# Interface mutations in a minibinder against a *Gimesia panareensis* leucine-rich repeat protein

Target sequence: MRRSIGDDGQGIVLPELFQKLQALGVGLNHLRQFLAKIGPETVLFPKLKYLGLRNSIFADEIAQAIAAAPILNQVEVVDLSLGTLGDAGAQALLDCNRLNELKKLDLHFHYLTDEMCKKLSTLDLEVDLDDQQEPDEYDGEMNRYCAVSE

Starting binder sequence: NSSDYIVLKFKIRGKELEQRVPKSANEKSVKEFIKIIENPKATEKEVKKEAIRLVKKAEKEGNEDTVDVLLALYIKYEPVIEQ

Backbone model:
């Protein structure tokens, strides 16, 4: 049974970082800059092991930012579940040579192709690829939706 | 130099915490926020309102390092699950 991961209050687990930033009026551009700064050098989150950026319509952009982020040298789990993650974001993670240092990559509820799922399954780490979604085609546009609206 | 920091120590709900604050951040704004998150009489709504005010002030000043520190402090203050 997968449990929802909650913030532990100790700075070890942050499951919904972007939502916390959005609550204070901070958008994606600042999240990218924030991710670039947090890590072993800045020690803003010296004990962080679980980094969650769940349920986001910007999952691909966030994955790209995480792939370059110093915090990857510290965390054990990256959680990009329940959002609109597609092949572009997953490819950025695959191109990151630090990805194999993670214990787990939680991507459940995603818009990855079967091809990308196969690539991710070859990684030497736990990857949760459950609940593959298909984009919704409307008027020639492909649409993706987060698992939790509102 | 954005790599230079001071260290501020404080307590939230009896837990001793610290925050590195870059010299480029507005130390006064950071200390103002620490004061409210340390106050056991301040409600969560009051703390969030003050965080928003100070973040907007820092954005208006163009001080992204202050925004980052305020975000880190708010994250330390507001655990999602506390048992």
């Amino acid at each position: 049974m997968r449990r929802s991961i909650g913030d532990d209050g100790q700075g070890i687990v942050l499951p919904e970082l972007f939502q916390k930033l959005q609550a204070l009026g901070v958008g994606l551009n600042h999240l990218r800059q924030f991710l670039a700064k947090i890590g072993p050098e800045t020690v803003l989150f010296p004990k962080l092991k679980y980094l969650g950026l769940r349920n986001s319509i910007f999952a691909d952009e966030i994955a790209q930012a995480i792939a370059a982020a110093p915090i990857l040298n510290q965390v054990e789990v990256v959680d990009l579940s329940l959002g609109t993650l597609g092949d572009a974001g997953a490819q950025a993670l695959l191109d990151c040579n630090r990805l194999n240092e993670l214990k787990k990559l939680d991507l459940h509820f995603h818009y990855l192709t079967d091809e990308m799922c196969k690539k991710l399954s070859t990684l030497d780490l736990e990857v949760d690829l459950d609940d593959q979604q298909e984009p919704d085609e409307y008027d020639g546009e492909m649409n993706r939706y987060c698992a939790v609206s509102e | 130099n954005s790599s230079d920091y001071i260290v501020l120590k404080f307590k939230i709900r009896g837990k001793e915490l610290e925050q590195r604050v870059p010299k480029s951040a507005n130390e006064k704004s950071v200390k103002e926020f620490i004061k409210i998150i340390e106050n056991p009489k301040a409600t969560e709504k009051e703390v969030k309102k003050e965080a928003i005010r100070l973040v907007k002030k820092a954005e208006k000043e163009g001080n992204e390092d202050t925004v980052d520190v305020l975000l880190a402090l708010y994250i330390k203050y507001e655990p999602v699950i506390e048992q």

The target is a leucine-rich repeat sequence from *Gimesia panareensis*, possibly one domain of a larger protein. The site is largely hydrophobic, built from target Leu14, Leu21, Leu24, Val26, Phe34 and Phe45, with Lys20, His30 and Lys37 offering polar partners.

The 83-residue binder initially engages it mainly through helix 3. Binder Leu71, Ala72, Tyr74 and Ile75 cover the hydrophobic surface, Asp68 pairs with target His30 and Lys37, and Glu78 pairs with target Lys20. Helix 2 and strand 2 add smaller contacts.

All structures and mutational effects here are inferred by computation rather than measured. Each round is compared with the template, the best design so far. Residues belong to the binder unless assigned to the target.

## Round 1: E64A+D68N+A72K+I75M

Relative to the template, E64A+D68N+A72K+I75M is predicted to disfavor complex formation. The variant cannot be placed reliably, so any explanation rests on the old contacts. Asn68 lacks the charge for a salt bridge to target Lys37, and Lys72 puts a long, charged side chain where alanine met target Phe45. Either could contribute.

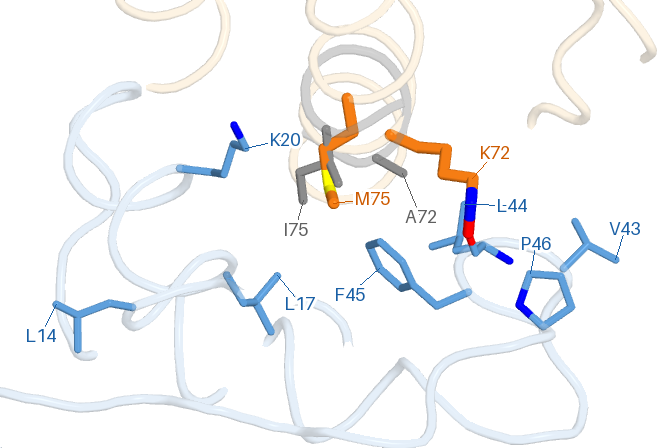
I75M and A72K near target Leu14, Leu44 and Phe45, with old side chains gray, new ones orange and target residues blue. Here and below, any dashes link polar atoms that lie close in one sampled model; the text goes by what most predictions agree on, which may be fewer bonds.

## Round 2: K15Y+K48M+D68Y

If K15Y+K48M+D68Y is engineered into this binder, the target is expected to find it a looser partner. No dependable pose emerges. Lys15 was peripheral and Lys48 lay against target Ala23, whereas Asp68 engaged target His30, Phase34 and Lys37, making its replacement by a bulky, neutral ring a plausible cause.

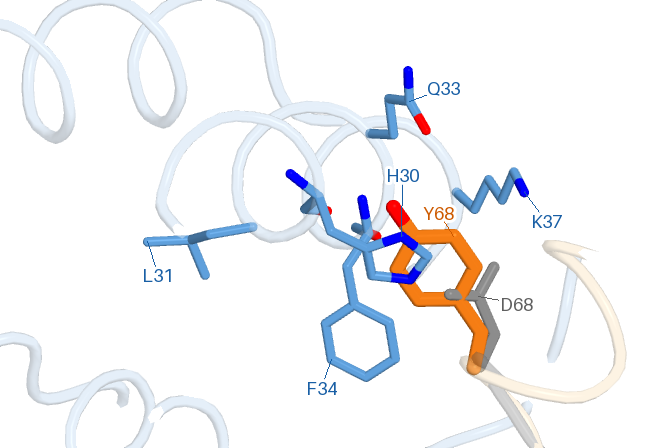
D68Y overlaid on the template's pose, near target His30, Phe34 and Lys37.

## Round 3: A51L+P79V+V80A

A51L+P79V+V80A is worth a look, because it impairs predicted binding. Ala51 rested on target Leu24 and Val80 on target Asp7, while Pro79 had no consistent partner. The variant's placement is uncertain, and these contacts do not explain the loss.

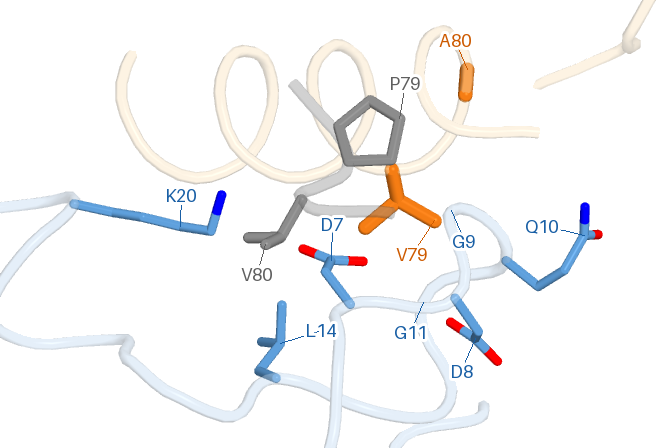
P79V and V80A overlaid on the template's pose, near target Asp7, Gly9 and Leu14.

## Round 4: Q19L+E64L+L71I+P79N

Checked in silico, Q19L+E64L+L71I+P79N looks like an upgrade. On strand 2, Leu19 settles against target Leu44, which glutamine only grazed. Ile71 keeps target Leu21 and Phe34 but gives up Leu24 and Val26. Leu64 remains marginal, and Asn79 begins to brush the target around Val13. No single mutation can be credited, and all four enter the template.

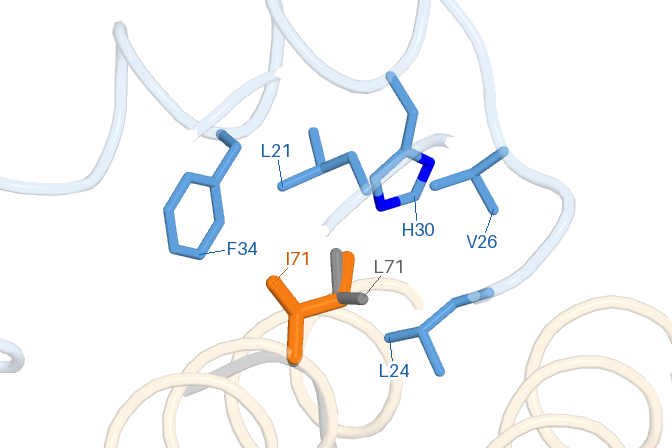
L71I among target Leu21, Leu24, Val26 and Phe34.

## Round 5: D68L+Y74M+E82A

D68L+Y74M+E82A greatly weakens predicted binding, and no reliable complex is obtained. Helix 3 loses the acids Asp68 and Glu82, which paired with target Lys37 and Lys20 respectively, along with the Tyr74 ring that lay on target Leu24. Poorer charge complementarity is a likely factor.

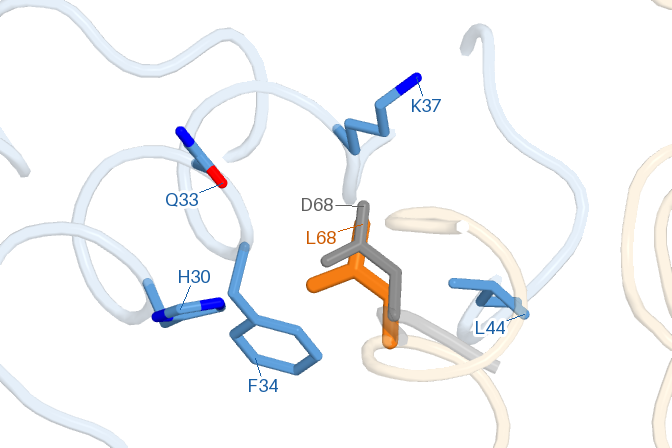
D68L beside target His30, Phe34 and Lys37.

## Round 6: K48V+V55T+E59D+E82D

K48V+V55T+E59D+E82D is computed to be unfavorable for binding. In the template, Lys48 meets target Ala23, Val55 and Glu59 skim target Val26, and Glu82 pairs with target Lys20. The shorter Asp82 might reach that lysine less easily, but the new pose is too uncertain to tell.

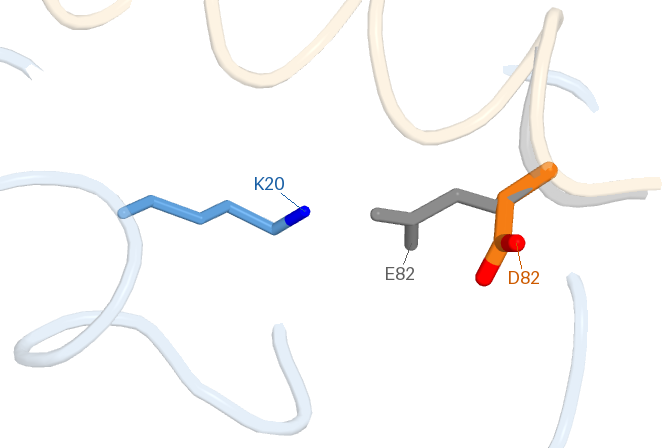
E82D overlaid on the template's pose, with target Lys20.

## Round 7: A51F+I52A+V55Y

Relative to the template, A51F+I52A+V55Y is predicted to strongly favor complex formation. On helix 2, Ala51 and Val55 scarcely reached the target. Phe51 now covers target Leu21, Leu24 and Val26, while Tyr55 lies over target Gly25 and Val26 and hydrogen-bonds to His30. Ala52 largely withdraws from target Leu24.

The rings probably fill space that the small side chains left open. The pose also shifts, bringing Tyr74 onto target Leu21 and Glu78 onto target Leu14, while Asp65 loses a salt bridge to target Lys37. All three mutations are carried forward.

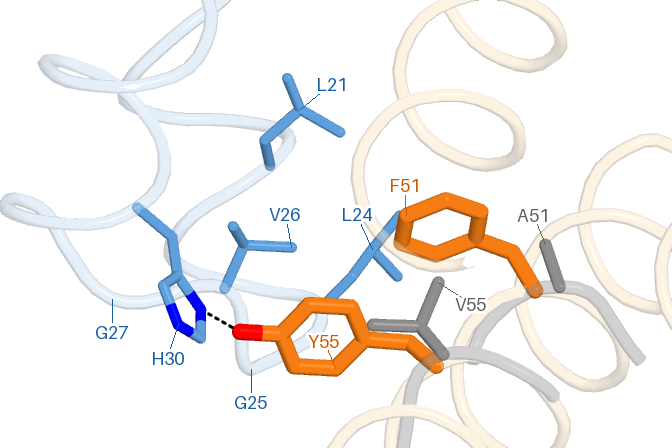
V55Y and A51F with target Leu21, Leu24, Gly25, Val26 and His30.

## Round 8: D68V+E78Q+N79K

With D68V+E78Q+N79K engineered in, the binder is expected to be a much looser partner. Val68 still touches target Phe34 and Lys37 but cannot form a salt bridge, and Gln78 loses the bridge to target Lys20. Lys79 forfeits the hydrogen bonds that Asn79 made to the backbone of target Gly11 and Val13. A restored pairing of Asp65 with target Lys37 apparently cannot compensate.

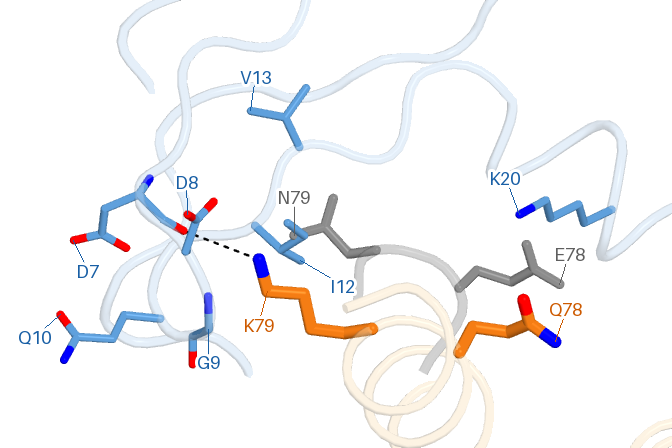
N79K and E78Q near target Gly9, Ile12, Val13 and Lys20.

## Round 9: E16D+L19K+Y55W+A72F

E16D+L19K+Y55W+A72F merits attention, because it severely impairs modelled binding. The variant has no trustworthy pose. Trp55 lacks the tyrosine hydroxyl, the likely partner of target His30, and Phe72 may be too large where alanine fitted against target Phe34, Leu44 and Phe45. Lys19 also introduces charge at the contact with target Leu44.

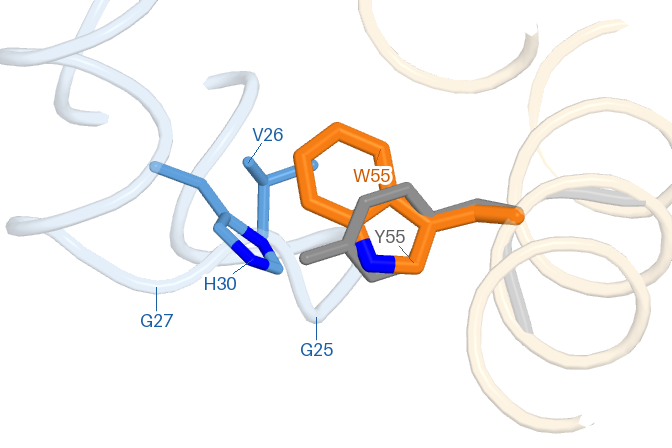
Y55W overlaid on the template's pose, near target Gly25, Val26 and His30.

## Round 10: K41E+K48D+V67A

Examined in silico, K41E+K48D+V67A looks like an improvement. Loop residue 41 still has no stable target contact, Asp48 meets target Leu24 as lysine did, and Ala67, like valine, only grazes target His30. Tyr55 gains packing against that histidine. The contacts explain little, although a more negative binder may suit a site bearing lysines. This variant becomes the template.

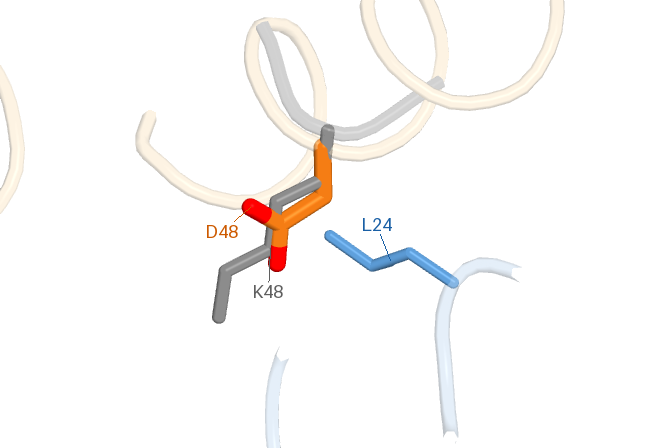
K48D beside target Leu24.

## Round 11: F51M+A52S+D68G+E78L

F51M+A52S+D68G+E78L sharply weakens computed binding, leaving the pose unresolved. It removes the ring covering target Leu21, Leu24 and Val26, together with acids paired to target Lys37 and Lys20. Glycine may also destabilize helix 3. These effects cannot be separated.

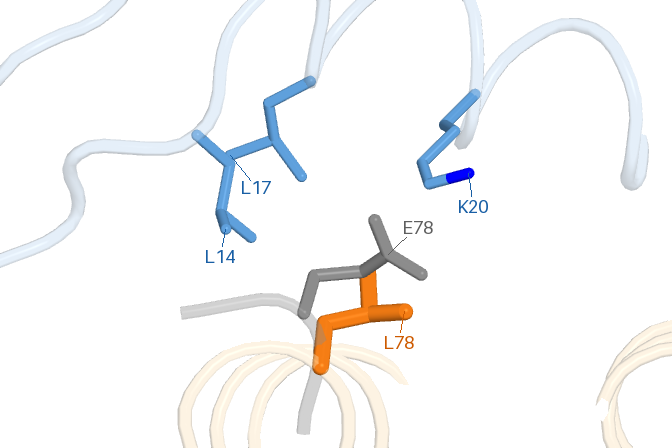
E78L near target Leu14, Leu17 and Lys20.

## Round 12: F51I+I71V+N79F

F51I+I71V+N79F is predicted to be highly unfavorable for binding. Ile51 retains only a glancing contact with target Leu24. Phe79 lies against target Ile12 and Leu14, but its ring cannot replace asparagine's hydrogen bonds to the target backbone. Val71 keeps target Phe34 and adds Val26, so the other two mutations are the likelier causes.

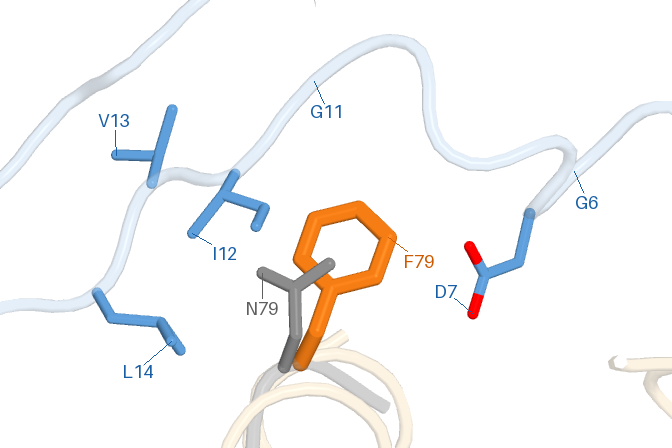
N79F alongside target Gly11, Ile12, Val13 and Leu14.

## Round 13: Y55V+D68N+K76L

Relative to the template, Y55V+D68N+K76L seems to strongly disfavor the modelled complex. Val55 loses target Gly25 and His30 and hardly reaches Val26. Asn68 preserves the hydrogen bond to target His30 but not the salt bridge to Lys37. Leu76 stays on target Phe45 yet loses lysine's hydrogen bond to the backbone of target Leu44. Each substitution thus removes a polar interaction.

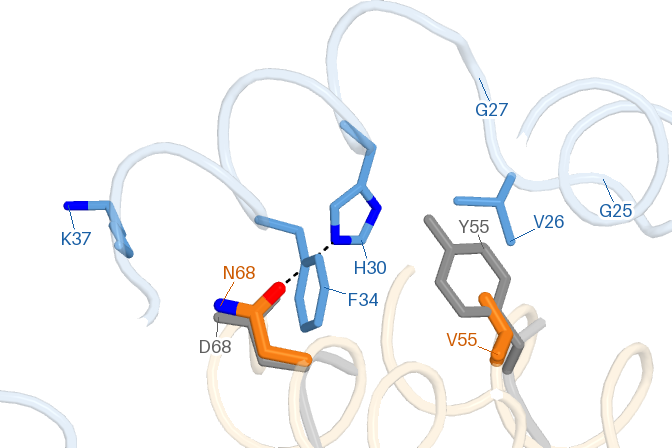
D68N and Y55V with target Val26, His30, Phe34 and Lys37.

## Round 14: L19Q+D68Q+E78M

If L19Q+D68Q+E78M is introduced, the target is predicted to find the binder a far looser partner. Gln68 keeps target Phe34 but loses His30 and Lys37, and Met78 touches target Leu14 and Lys20 without an ion pair. Gln19 retreats from target Leu44. Packing alone appears to be a poor substitute for the two acids.

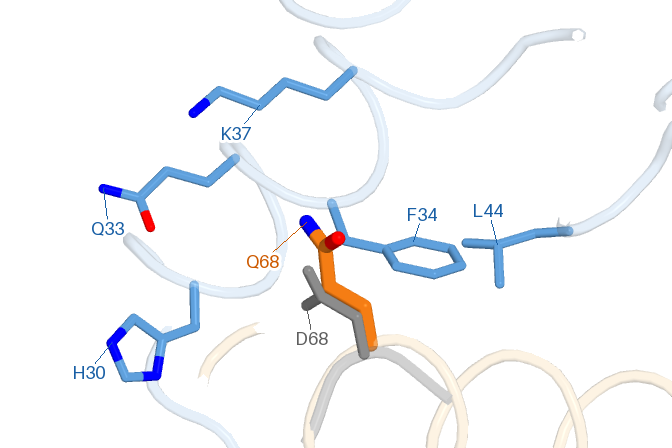
D68Q near target His30, Phe34 and Lys37.

## Round 15: F51I+I71V+A72M+Y74I

F51I+I71V+A72M+Y74I deserves a look, because it greatly impairs predicted binding. Phe51 and Tyr74 both covered target Leu21 and Leu24, whereas Ile51 retains only target Leu24 and Ile74 merely brushes target Leu21. Short, branched side chains probably cannot span this patch. Val71 stays on target Phe34, which Met72 gains and Asp68 loses as a contact.

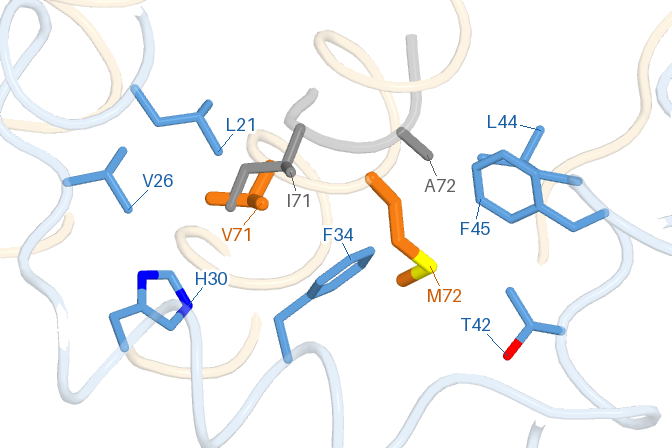
A72M and I71V among target Phe34, Leu44 and Phe45.

## Round 16: K15A+L19Q+F51Y+A72Q

Assessed in silico, K15A+L19Q+F51Y+A72Q looks like a major downgrade, with no well-defined pose. Lys15 had no regular partner, but the other mutations add polar groups at hydrophobic contacts. Burying the Tyr51 hydroxyl near target Leu21 and Val26, or the Gln72 amide against target Leu44 and Phe45, could be costly.

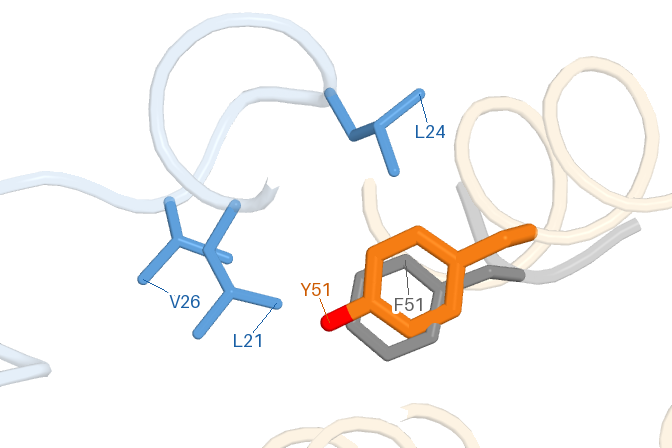
F51Y with target Leu21, Leu24 and Val26.

## Round 17: E16Y+L19K+D48N+D68Y

E16Y+L19K+D48N+D68Y is expected to weaken binding severely. Tyr68 hydrogen-bonds to target Gln33 instead of His30 and touches target Lys37 without a salt bridge. Lys19 and Asn48 keep their predecessors' contacts, and Tyr16 has no steady partner. Elsewhere, Asn79 loses its bond to target Gly11. Every mutation makes the binder less negative, which may compound these losses.

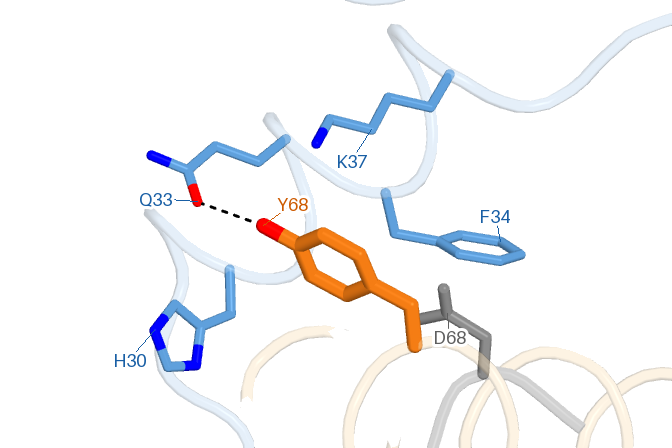
D68Y beside target His30, Gln33, Phe34 and Lys37.

## Round 18: L19A+R20F+D68E

L19A+R20F+D68E is predicted to be roughly neutral for binding. Glu68 reproduces aspartate's interactions with target His30, Phe34 and Lys37, suggesting that charge matters more than length here. Phe20 rests on target Val43 as arginine did, while Ala19 loses target Leu44. The template is retained.

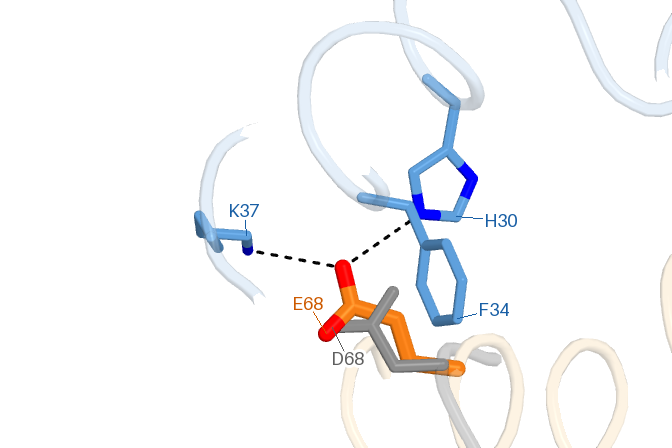
D68E with target His30, Phe34 and Lys37.

## The final design and the target's preferences

The best design is the round 10 template, which carries Q19L+K41E+K48D+A51F+I52A+V55Y+E64L+V67A+L71I+P79N. It is predicted to bind far better than the starting design, and its interface is modelled with confidence.

Final binder sequence: NSSDYIVLKFKIRGKELELRVPKSANEKSVKEFIKIIENPEATEKEVDKEFARLYKKAEKEGNLDTADVLIALYIKYENVIEQ

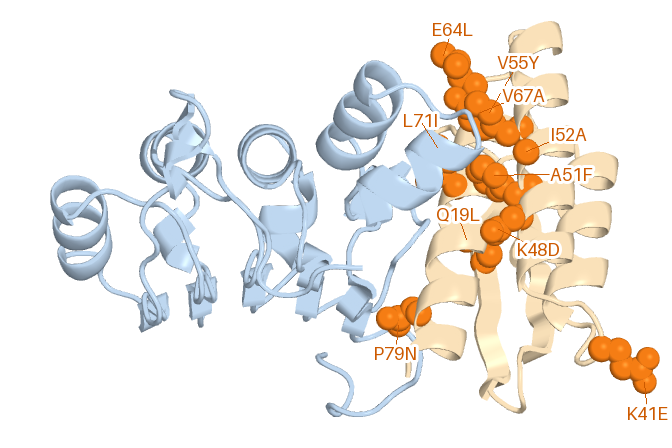
The final complex, with the target pale blue, the binder pale orange and side chains that differ from the start as orange spheres.

Because mutations always came in groups, preferences at single positions remain inferences. The predictions favor aromatic coverage of target Leu21, Leu24 and Val26, supplied by Phe51, Tyr55 and Tyr74, with Tyr55 also hydrogen-bonding to target His30. Nearby, aliphatic Ile71 and Ile75 and a small Ala72 suit the surface around target Phe34 and Phe45.

Around this core, the predictions favor specific polar partners: aspartate or glutamate at position 68 for target His30 and Lys37, and glutamates at 78 and 82 for target Lys20. Asn79 and Lys76 add hydrogen bonds to the target backbone. Strand positions 19 and 20 appear more tolerant.

The changes to avoid are those accompanying weaker predicted binding: neutralizing the interface acids, shrinking the aromatic residues, adding polarity at 51, placing tryptophan at 55, enlarging residue 72, or trading hydrogen bonds to the target backbone for hydrophobic contact.